Interviewer: The target is the protein component of ribonuclease P from Lachnospiraceae. The site is a largely helical surface, bordered by a strand and loops, and the binder is a nanobody.

The target sequence is: MKNKDFQIIYKEGKSYANKYLVMYIRENNTDHNRLGISVSKKVGNSIVRHRLTRLIRESYRLQEEHFKRGLDIVVIAKNSAKGKSYHDIESALLHLGSLHEIIE

The starting nanobody is: QVQLQESGGGLVQAGGSLRLSCAASGSISNVIEWGWYRQAPGKQRELVAAIASDGFINYANSVKGRFTISRDNAANTVYLQMNSLKPEDTAVYYCNVFLFIGRRTPRKYWGQGTQVTVSS

Modelled complex:
Amino acid sequence: MKNKDFQIIYKEGKSYANKYLVMYIRENNTDHNRLGISVSKKVGNSIVRHRLTRLIRESYRLQEEHFKRGLDIVVIAKNSAKGKSYHDIESALLHLGSLHEIIE
Amino acid sequence: QVQLQESGGGLVQAGGSLRLSCAASGSISNVIEWGWYRQAPGKQRELVAAIASDGFINYANSVKGRFTISRDNAANTVYLQMNSLKPEDTAVYYCNVFLFIGRRTPRKYWGQGTQVTVSS
């Protein structure tokens, strides 16, 4: 996703947060989804941030068949996500999908 | 495999209270979240309150400070305490559980709903 797309979803998109993640969604008027991931430098160094990005991306990849189509989705890792397992991140991602009512 | 039974609905005057219960039967493990939703006539279903397996709670803005979600892990039961009820809270209230089947298959189960009617 391009920087302009991130700005639109932050301004116009609906959001929910839980302990580890924040998720913004916005309809994109297509038949497929786009995923953006943001991990602040405040969460950790590049190794920590790259790991969290990988965990979120892999969780989404493995679970995306259960998400509604036609969405731009931005997932933001909170500081509390540092050091959490794949299972914790996957459960947190699905939890936000459920709150947004986009899990099928 | 999982069945949900809501109870505690009914007719109540504005300003009153009700406590909804939702008992789950069947195989319950690997819960992601319990939730309460509602649907008023002519409106879309909306989230009211949700509690995650780790205890994290979300409320709709319209019910914050008035409604409380809680759960009894031993009884596989979730509750919604509804205080200071308003006519706008009139709806069918549905219980929901979101969990993993097996290792990675997420599944939602819904109750049949219980009617809450708040008269002025």
């Amino acid at each position: 996703m391009k920087n302009k797309d991130f700005q639109i979803i932050y301004k116009e998109g609906k959001s929910y947060a839980n302990k580890y993640l924040v998720m913004y969604i916005r309809e994109n008027n297509t038949d497929h989804n786009r995923l953006g991931i943001s991990v602040s430098k405040k969460v950790g160094n590049s190794i920590v941030r790259h790991r969290l990005t990988r965990l979120i991306r892999e969780s989404y990849r493995l679970q995306e068949e259960h998400f509604k189509r036609g969405l731009d989705i931005v997932v933001i890792a909170k500081n509390s996500a540092k050091g959490k397992s794949y299972h914790d991140i996957e459960s947190a991602l699905l939890h936000l999908g459920s709150l947004h009512e986009i899990i099928e | 495999q999982v069945q949900l039974q809501e109870s505690g609905g009914g007719l109540v005057q504005a300003g009153g209270s009700l406590r909804l219960s939702c008992a789950a039967s069947g195989s319950i493990s690997n819960v992601i979240e319990w939730g309460w939703y509602r649907q008023a006539p002519g409106k879309q279903r909306e989230l009211v309150a949700a509690i995650a397996s780790d205890g994290f709670i979300n409320y709709a803005n319209s019910v914050k400070g008035r409604f409380t979600i809680s759960r009894d892990n031993a009884a596989n039961t979730v509750y919604l305490q509804m205080n200071s009820l308003k006519p706008e809270d009139t709806a069918v209230y549905y219980c929901n559980v979101f969990l993993f089947i097996g290792r990675r298959t997420p599944r939602k189960y819904w109750g049949q709903g219980t009617q809450v009617t708040v008269s002025s």

Numbering runs sequentially along each chain, not by an antibody scheme. How do the two meet?

Designer: Every structure and effect on binding here is a computed estimate, plausible but unmeasured. The binder's CDR1 and CDR3 loops gather around the target helix carrying L94, H95 and S98. CDR2 reaches target A17 to K19, and framework R45 forms a salt bridge with target E101.

Interviewer: Does I32->A/D54->G/P106->Y represent an improvement in binding?

Designer: No, a large predicted regression. In the starting binder, I32 rests against target L94 and H95, P106 meets target H66 and L94, and D54 only grazes the surface. The mutant has no reliable placement. Shrinking one neighbour of target L94 while enlarging another may spoil the fit, but no single mutation can be blamed.

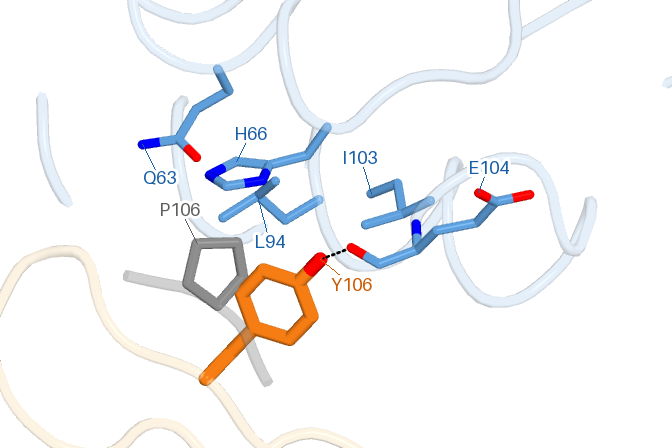
P106->Y near target Q63, H66 and L94, with the old side chain gray, the new one orange and target residues blue. Throughout, dashed lines are the polar contacts of just the one model drawn; a bond that most other predictions lack is treated as absent in the text.

Interviewer: What does I32->F/F56->L/N58->V do to affinity?

Designer: It lowers predicted affinity sharply and leaves the binding mode uncertain. In CDR2, binder F56 ordinarily lies along target A17 to K19, while binder N58 hydrogen-bonds to the backbone of target A17. Valine's side chain cannot make that bond, though the other two mutations may matter as much.

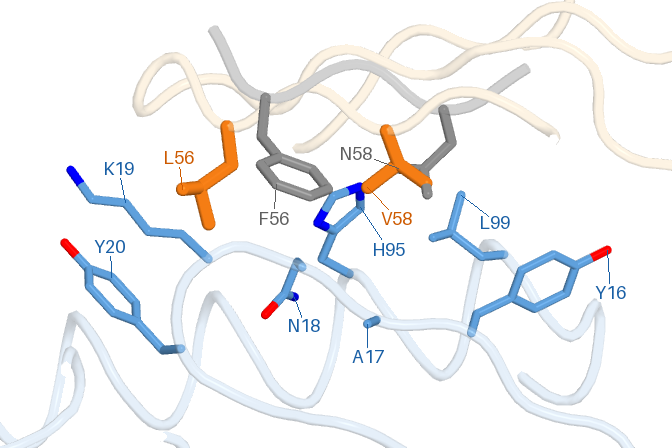
F56->L and N58->V beside target A17, N18, K19 and L99.

Interviewer: Does K108->N help or hurt?

Designer: It hurts badly in the prediction. Binder K108, in CDR3, hydrogen-bonds to target S98 and lies against target I103. Asparagine hardly reaches either, probably because it is too short. New contacts elsewhere, including a bond from binder Y37 to the target backbone, come with other losses.

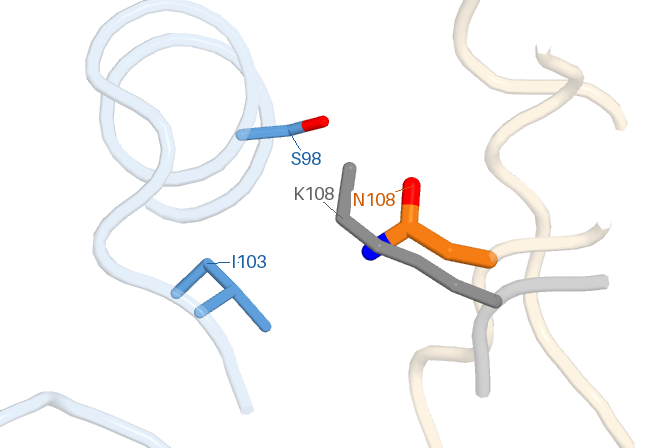
K108->N beside target S98 and I103.

Interviewer: Would A52->L be a step backward?

Designer: Yes, modelled binding worsens. Both alanine and leucine at this CDR2 position touch target H95, so the contacts don't explain the drop. The space may simply suit a small residue.

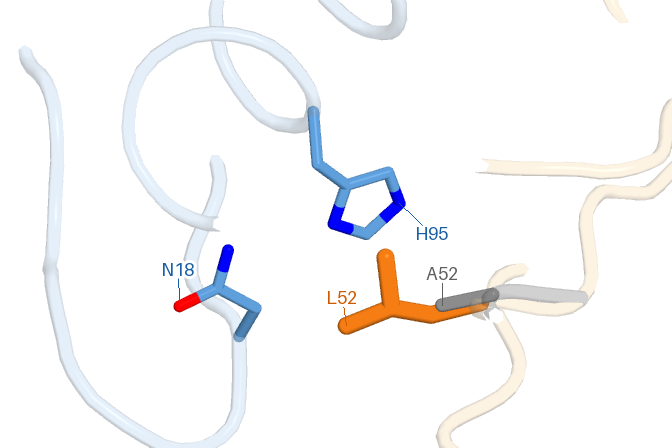
A52->L with target N18 and H95.

Interviewer: Should I expect G102->S/K108->N to leave binding intact, or change it?

Designer: Expect a change for the worse. Binder position 102, in CDR3, makes no lasting contact either way, and N108 again gives up the lysine's hydrogen bond to target S98. The drop is milder than with K108->N alone, so serine may compensate indirectly.

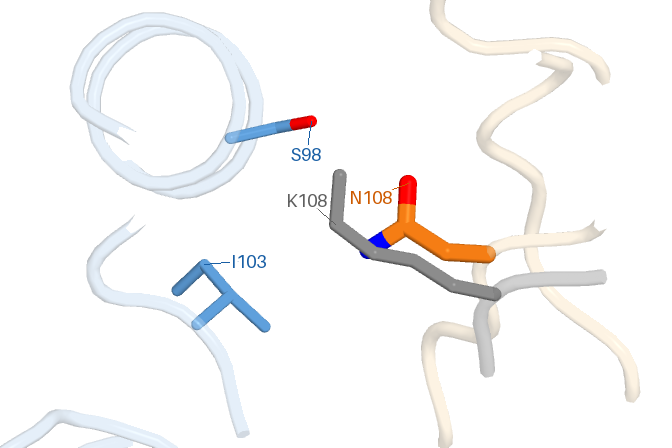
The K108->N mutation of this pair, with target S98 and I103.

Interviewer: Is F56->L/F98->Q an improvement?

Designer: No, it is computed to be far worse, with no trustworthy pose. Binder F98, in CDR3, normally covers target L94, S98 and I103. Polar glutamine may suit that largely hydrophobic patch poorly, but binder F56 loses its ring at the same time.

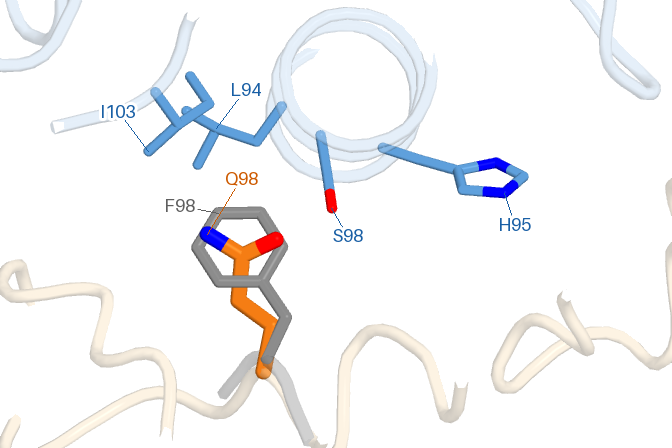
F98->Q, laid onto the earlier design's pose, near target L94, H95, S98 and I103.

Interviewer: What does I32->L alone do to affinity?

Designer: It lowers predicted affinity greatly. Isoleucine in this CDR1 position sits against target L94 and H95, whereas leucine merely brushes target S91. Binder E33 and K108 also lose their hydrogen bonds to target S98. The two side chains are the same size, so their branching probably matters. The starting design remains the current lead.

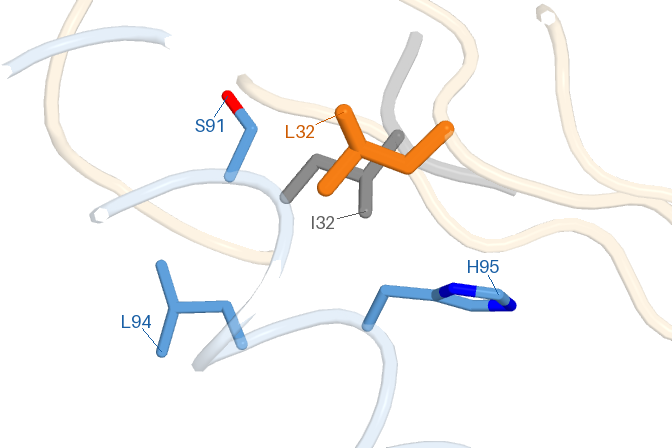
I32->L near target S91, L94 and H95.

Interviewer: Does F98->L/K108->L help or hurt?

Designer: It helps predicted binding, and this mutant becomes the current lead. Binder L98 keeps only the contact with target L94, and binder L108 just skims target S98 and I103. Elsewhere, framework Y37 gains a hydrogen bond to the backbone of target S98, and framework L47 meets target L99, while binder E33 loses its bond to target H95. Those framework gains also appear with K108->N, so they cannot by themselves explain the improvement.

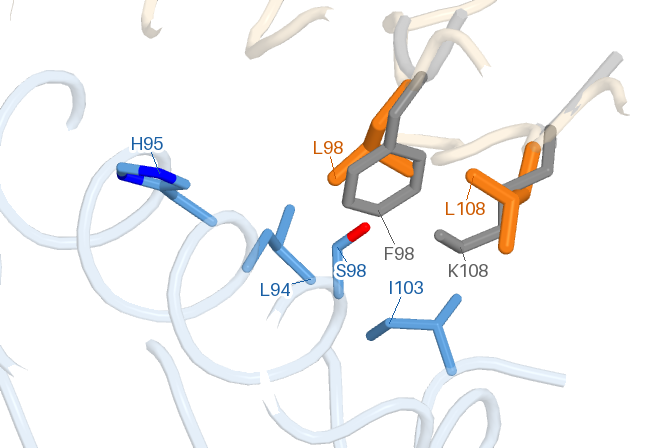
F98->L and K108->L with target L94, H95, S98 and I103.

Interviewer: Would R107->K/L108->K be a step backward from there?

Designer: Yes, binding is predicted to weaken. Binder position 107 has no stable contact before or after. The restored lysine at 108 leans on target I103 without recovering its bond to target S98. Leucine may suit that setting better than a charge, though the two mutations aren't separated.

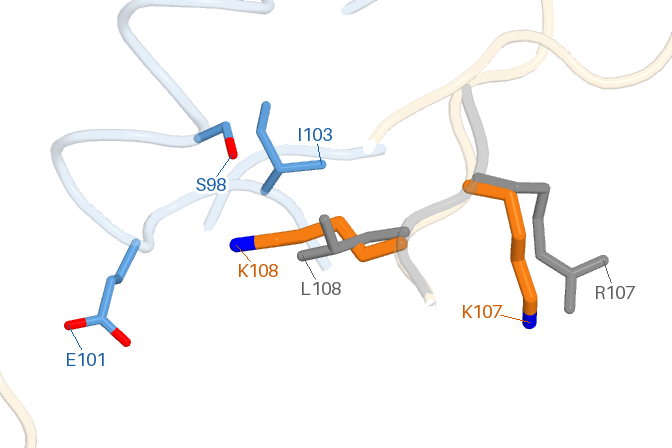
R107->K and L108->K near target S98, E101 and I103.

Interviewer: Should L98->I/P106->L leave binding intact, or change it?

Designer: Change it, much for the worse, and the prediction settles on no convincing complex. In the current lead, binder L98 and P106 both touch target L94, and the proline also meets target H66. Altered branching could disturb that packing, and losing proline could loosen CDR3.

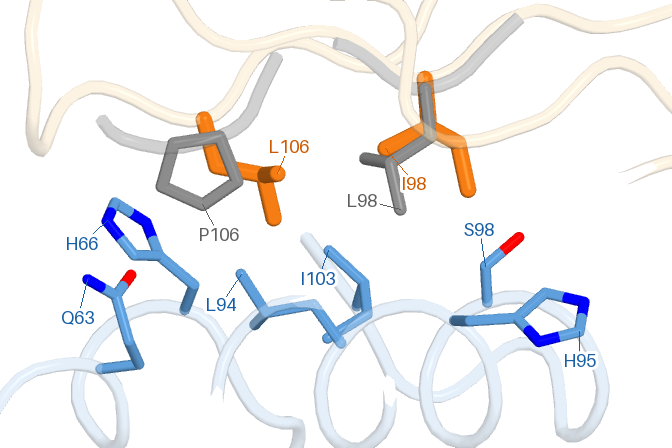
L98->I and P106->L around target H66, L94 and S98.

Interviewer: Does E33->D/R103->S/R104->H improve binding?

Designer: Yes, a predicted improvement, and all three mutations carry forward. In CDR3, binder H104 keeps the arginine's contact with target L62 and its backbone hydrogen bond to target Q63. It adds packing against target Y86 and E90, plus a hydrogen bond to that glutamate. Binder S103 grazes target H87 and E90, where arginine had no steady contact. Binder D33 stays on target H95 but loses the bond to target S98. The histidine's fit is a plausible cause, though it isn't isolated.

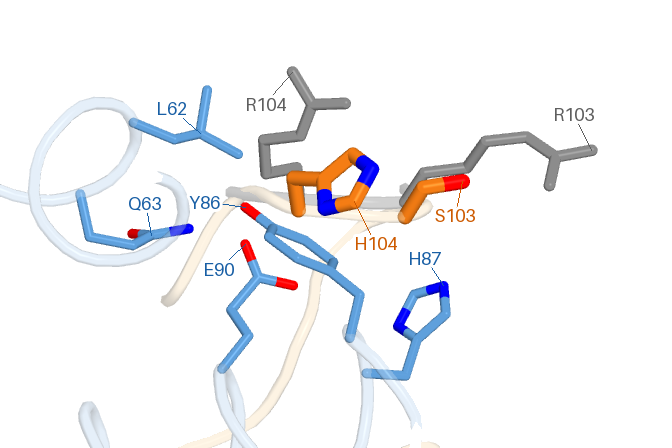
R103->S and R104->H among target L62, Q63, Y86, H87 and E90.

Interviewer: What does D33->E/F100->Y do to affinity?

Designer: It lowers expected affinity steeply, with no dependable pose. Binder F100, in CDR3, lies on target E90, S91 and L94. Earlier leads accommodate glutamate at 33, so I suspect tyrosine's added hydroxyl fits poorly, but either mutation could contribute.

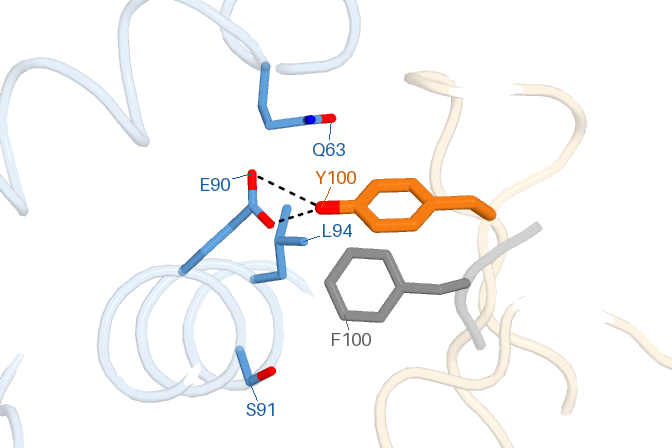
F100->Y near target Q63, E90, S91 and L94.

Interviewer: Does D33->V help or hurt?

Designer: It helps, by the prediction, and valine joins the current lead. Both side chains contact target H95, and no new contact appears. Aspartate makes no hydrogen bond to the target here, so valine may provide the packing without the cost of partly burying a charge.

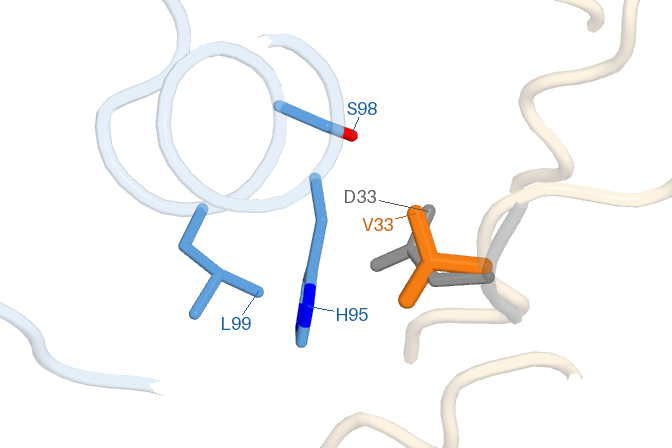
D33->V beside target H95, S98 and L99.

Interviewer: Would A50->S be a step backward?

Designer: No, in predicted binding it is more like standing still. This CDR2 alanine only brushes target L99. Serine lightly touches target H95 as well, while binder A52 loses its contact there. The hydroxyl finds no bonding partner on the target, and alanine stays.

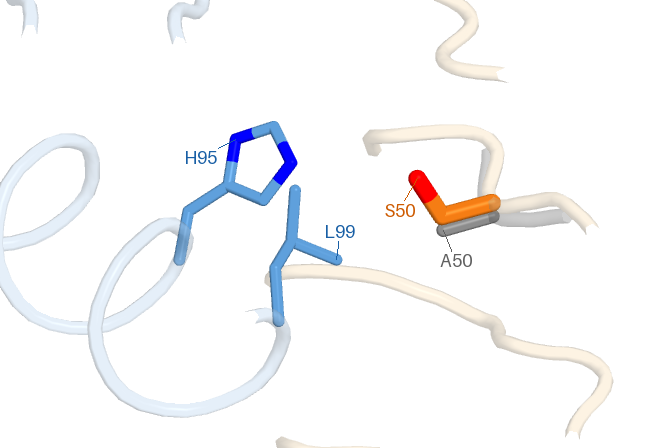
A50->S with target H95 and L99.

Interviewer: Should I expect I32->L/V33->T/L108->F to preserve binding, or change it?

Designer: Expect a large change for the worse. Binder L32 keeps target L94 but trades target H95 for S91. Binder T33 still meets target H95, and binder F108 makes fuller contact with target S98 and I103. Since I32->L is damaging alone in the starting design, it is the likeliest cause.

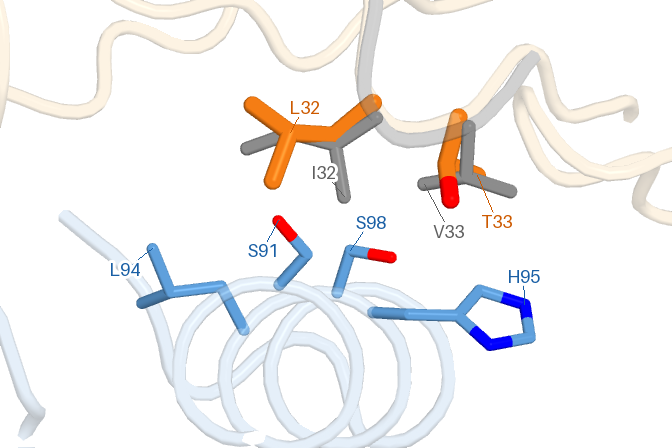
I32->L and V33->T near target S91, L94, H95 and S98.

Interviewer: Does F100->S represent an improvement?

Designer: No, modelled binding is neither better nor worse, so phenylalanine stays. Its ring spans target H87, E90, S91 and L94, while serine holds no steady contact, and binder H104 and P106 each lose some packing too. The contacts don't explain why this costs so little.

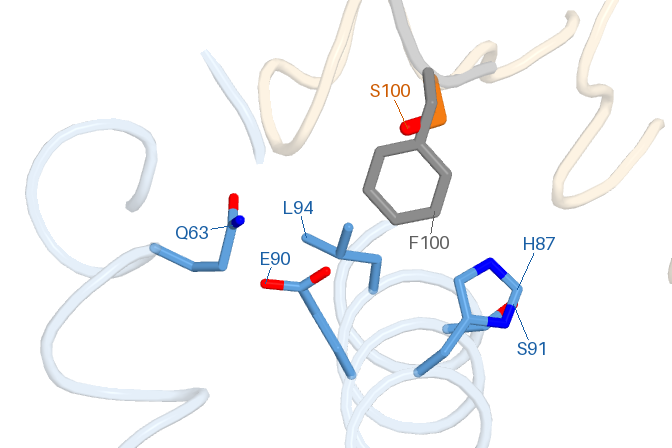
F100->S near target H87, E90, S91 and L94.

Interviewer: Which design comes out best overall?

Designer: The current lead, carrying E33->V/F98->L/R103->S/R104->H/K108->L. It is predicted to bind far better than the start, with a confidently modelled interface.

Its sequence is: QVQLQESGGGLVQAGGSLRLSCAASGSISNVIVWGWYRQAPGKQRELVAAIASDGFINYANSVKGRFTISRDNAANTVYLQMNSLKPEDTAVYYCNVLLFIGSHTPRLYWGQGTQVTVSS

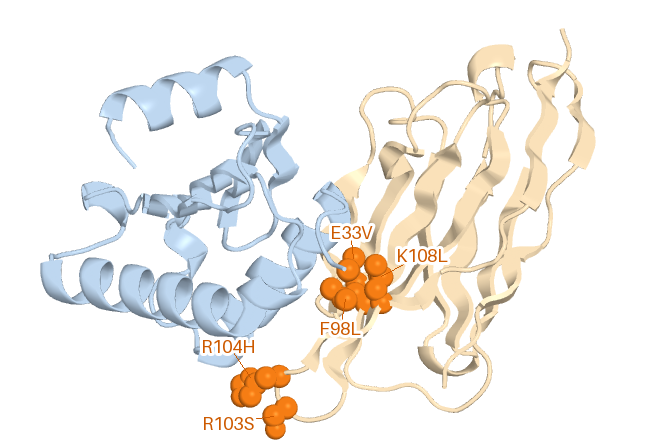
The final complex, with the target pale blue, the binder pale orange and side chains that differ from the start as orange spheres.

Interviewer: So what does this target want from a binder?

Designer: The predictions favor compact, nonpolar side chains around target L94 and H95: isoleucine at binder position 32, valine at 33 and alanine at 52. Leucines at binder 98 and 108 are favored as a pair. Binder H104, which arrives with other mutations, offers a ring and a hydrogen bond near target Y86 and E90.

Binder P106, F56 and N58 look worth keeping, though they change only in combinations. Framework Y37, R45 and L47 support the interface but are never varied.

The predictions argue against leucine at binder 32 or 52, aspartate at 33 and asparagine at 108. Binder position 100 tolerates serine despite the lost contacts, while tyrosine there remains suspect. Overall, they favor a well-shaped fit against the helix over simply adding contacts.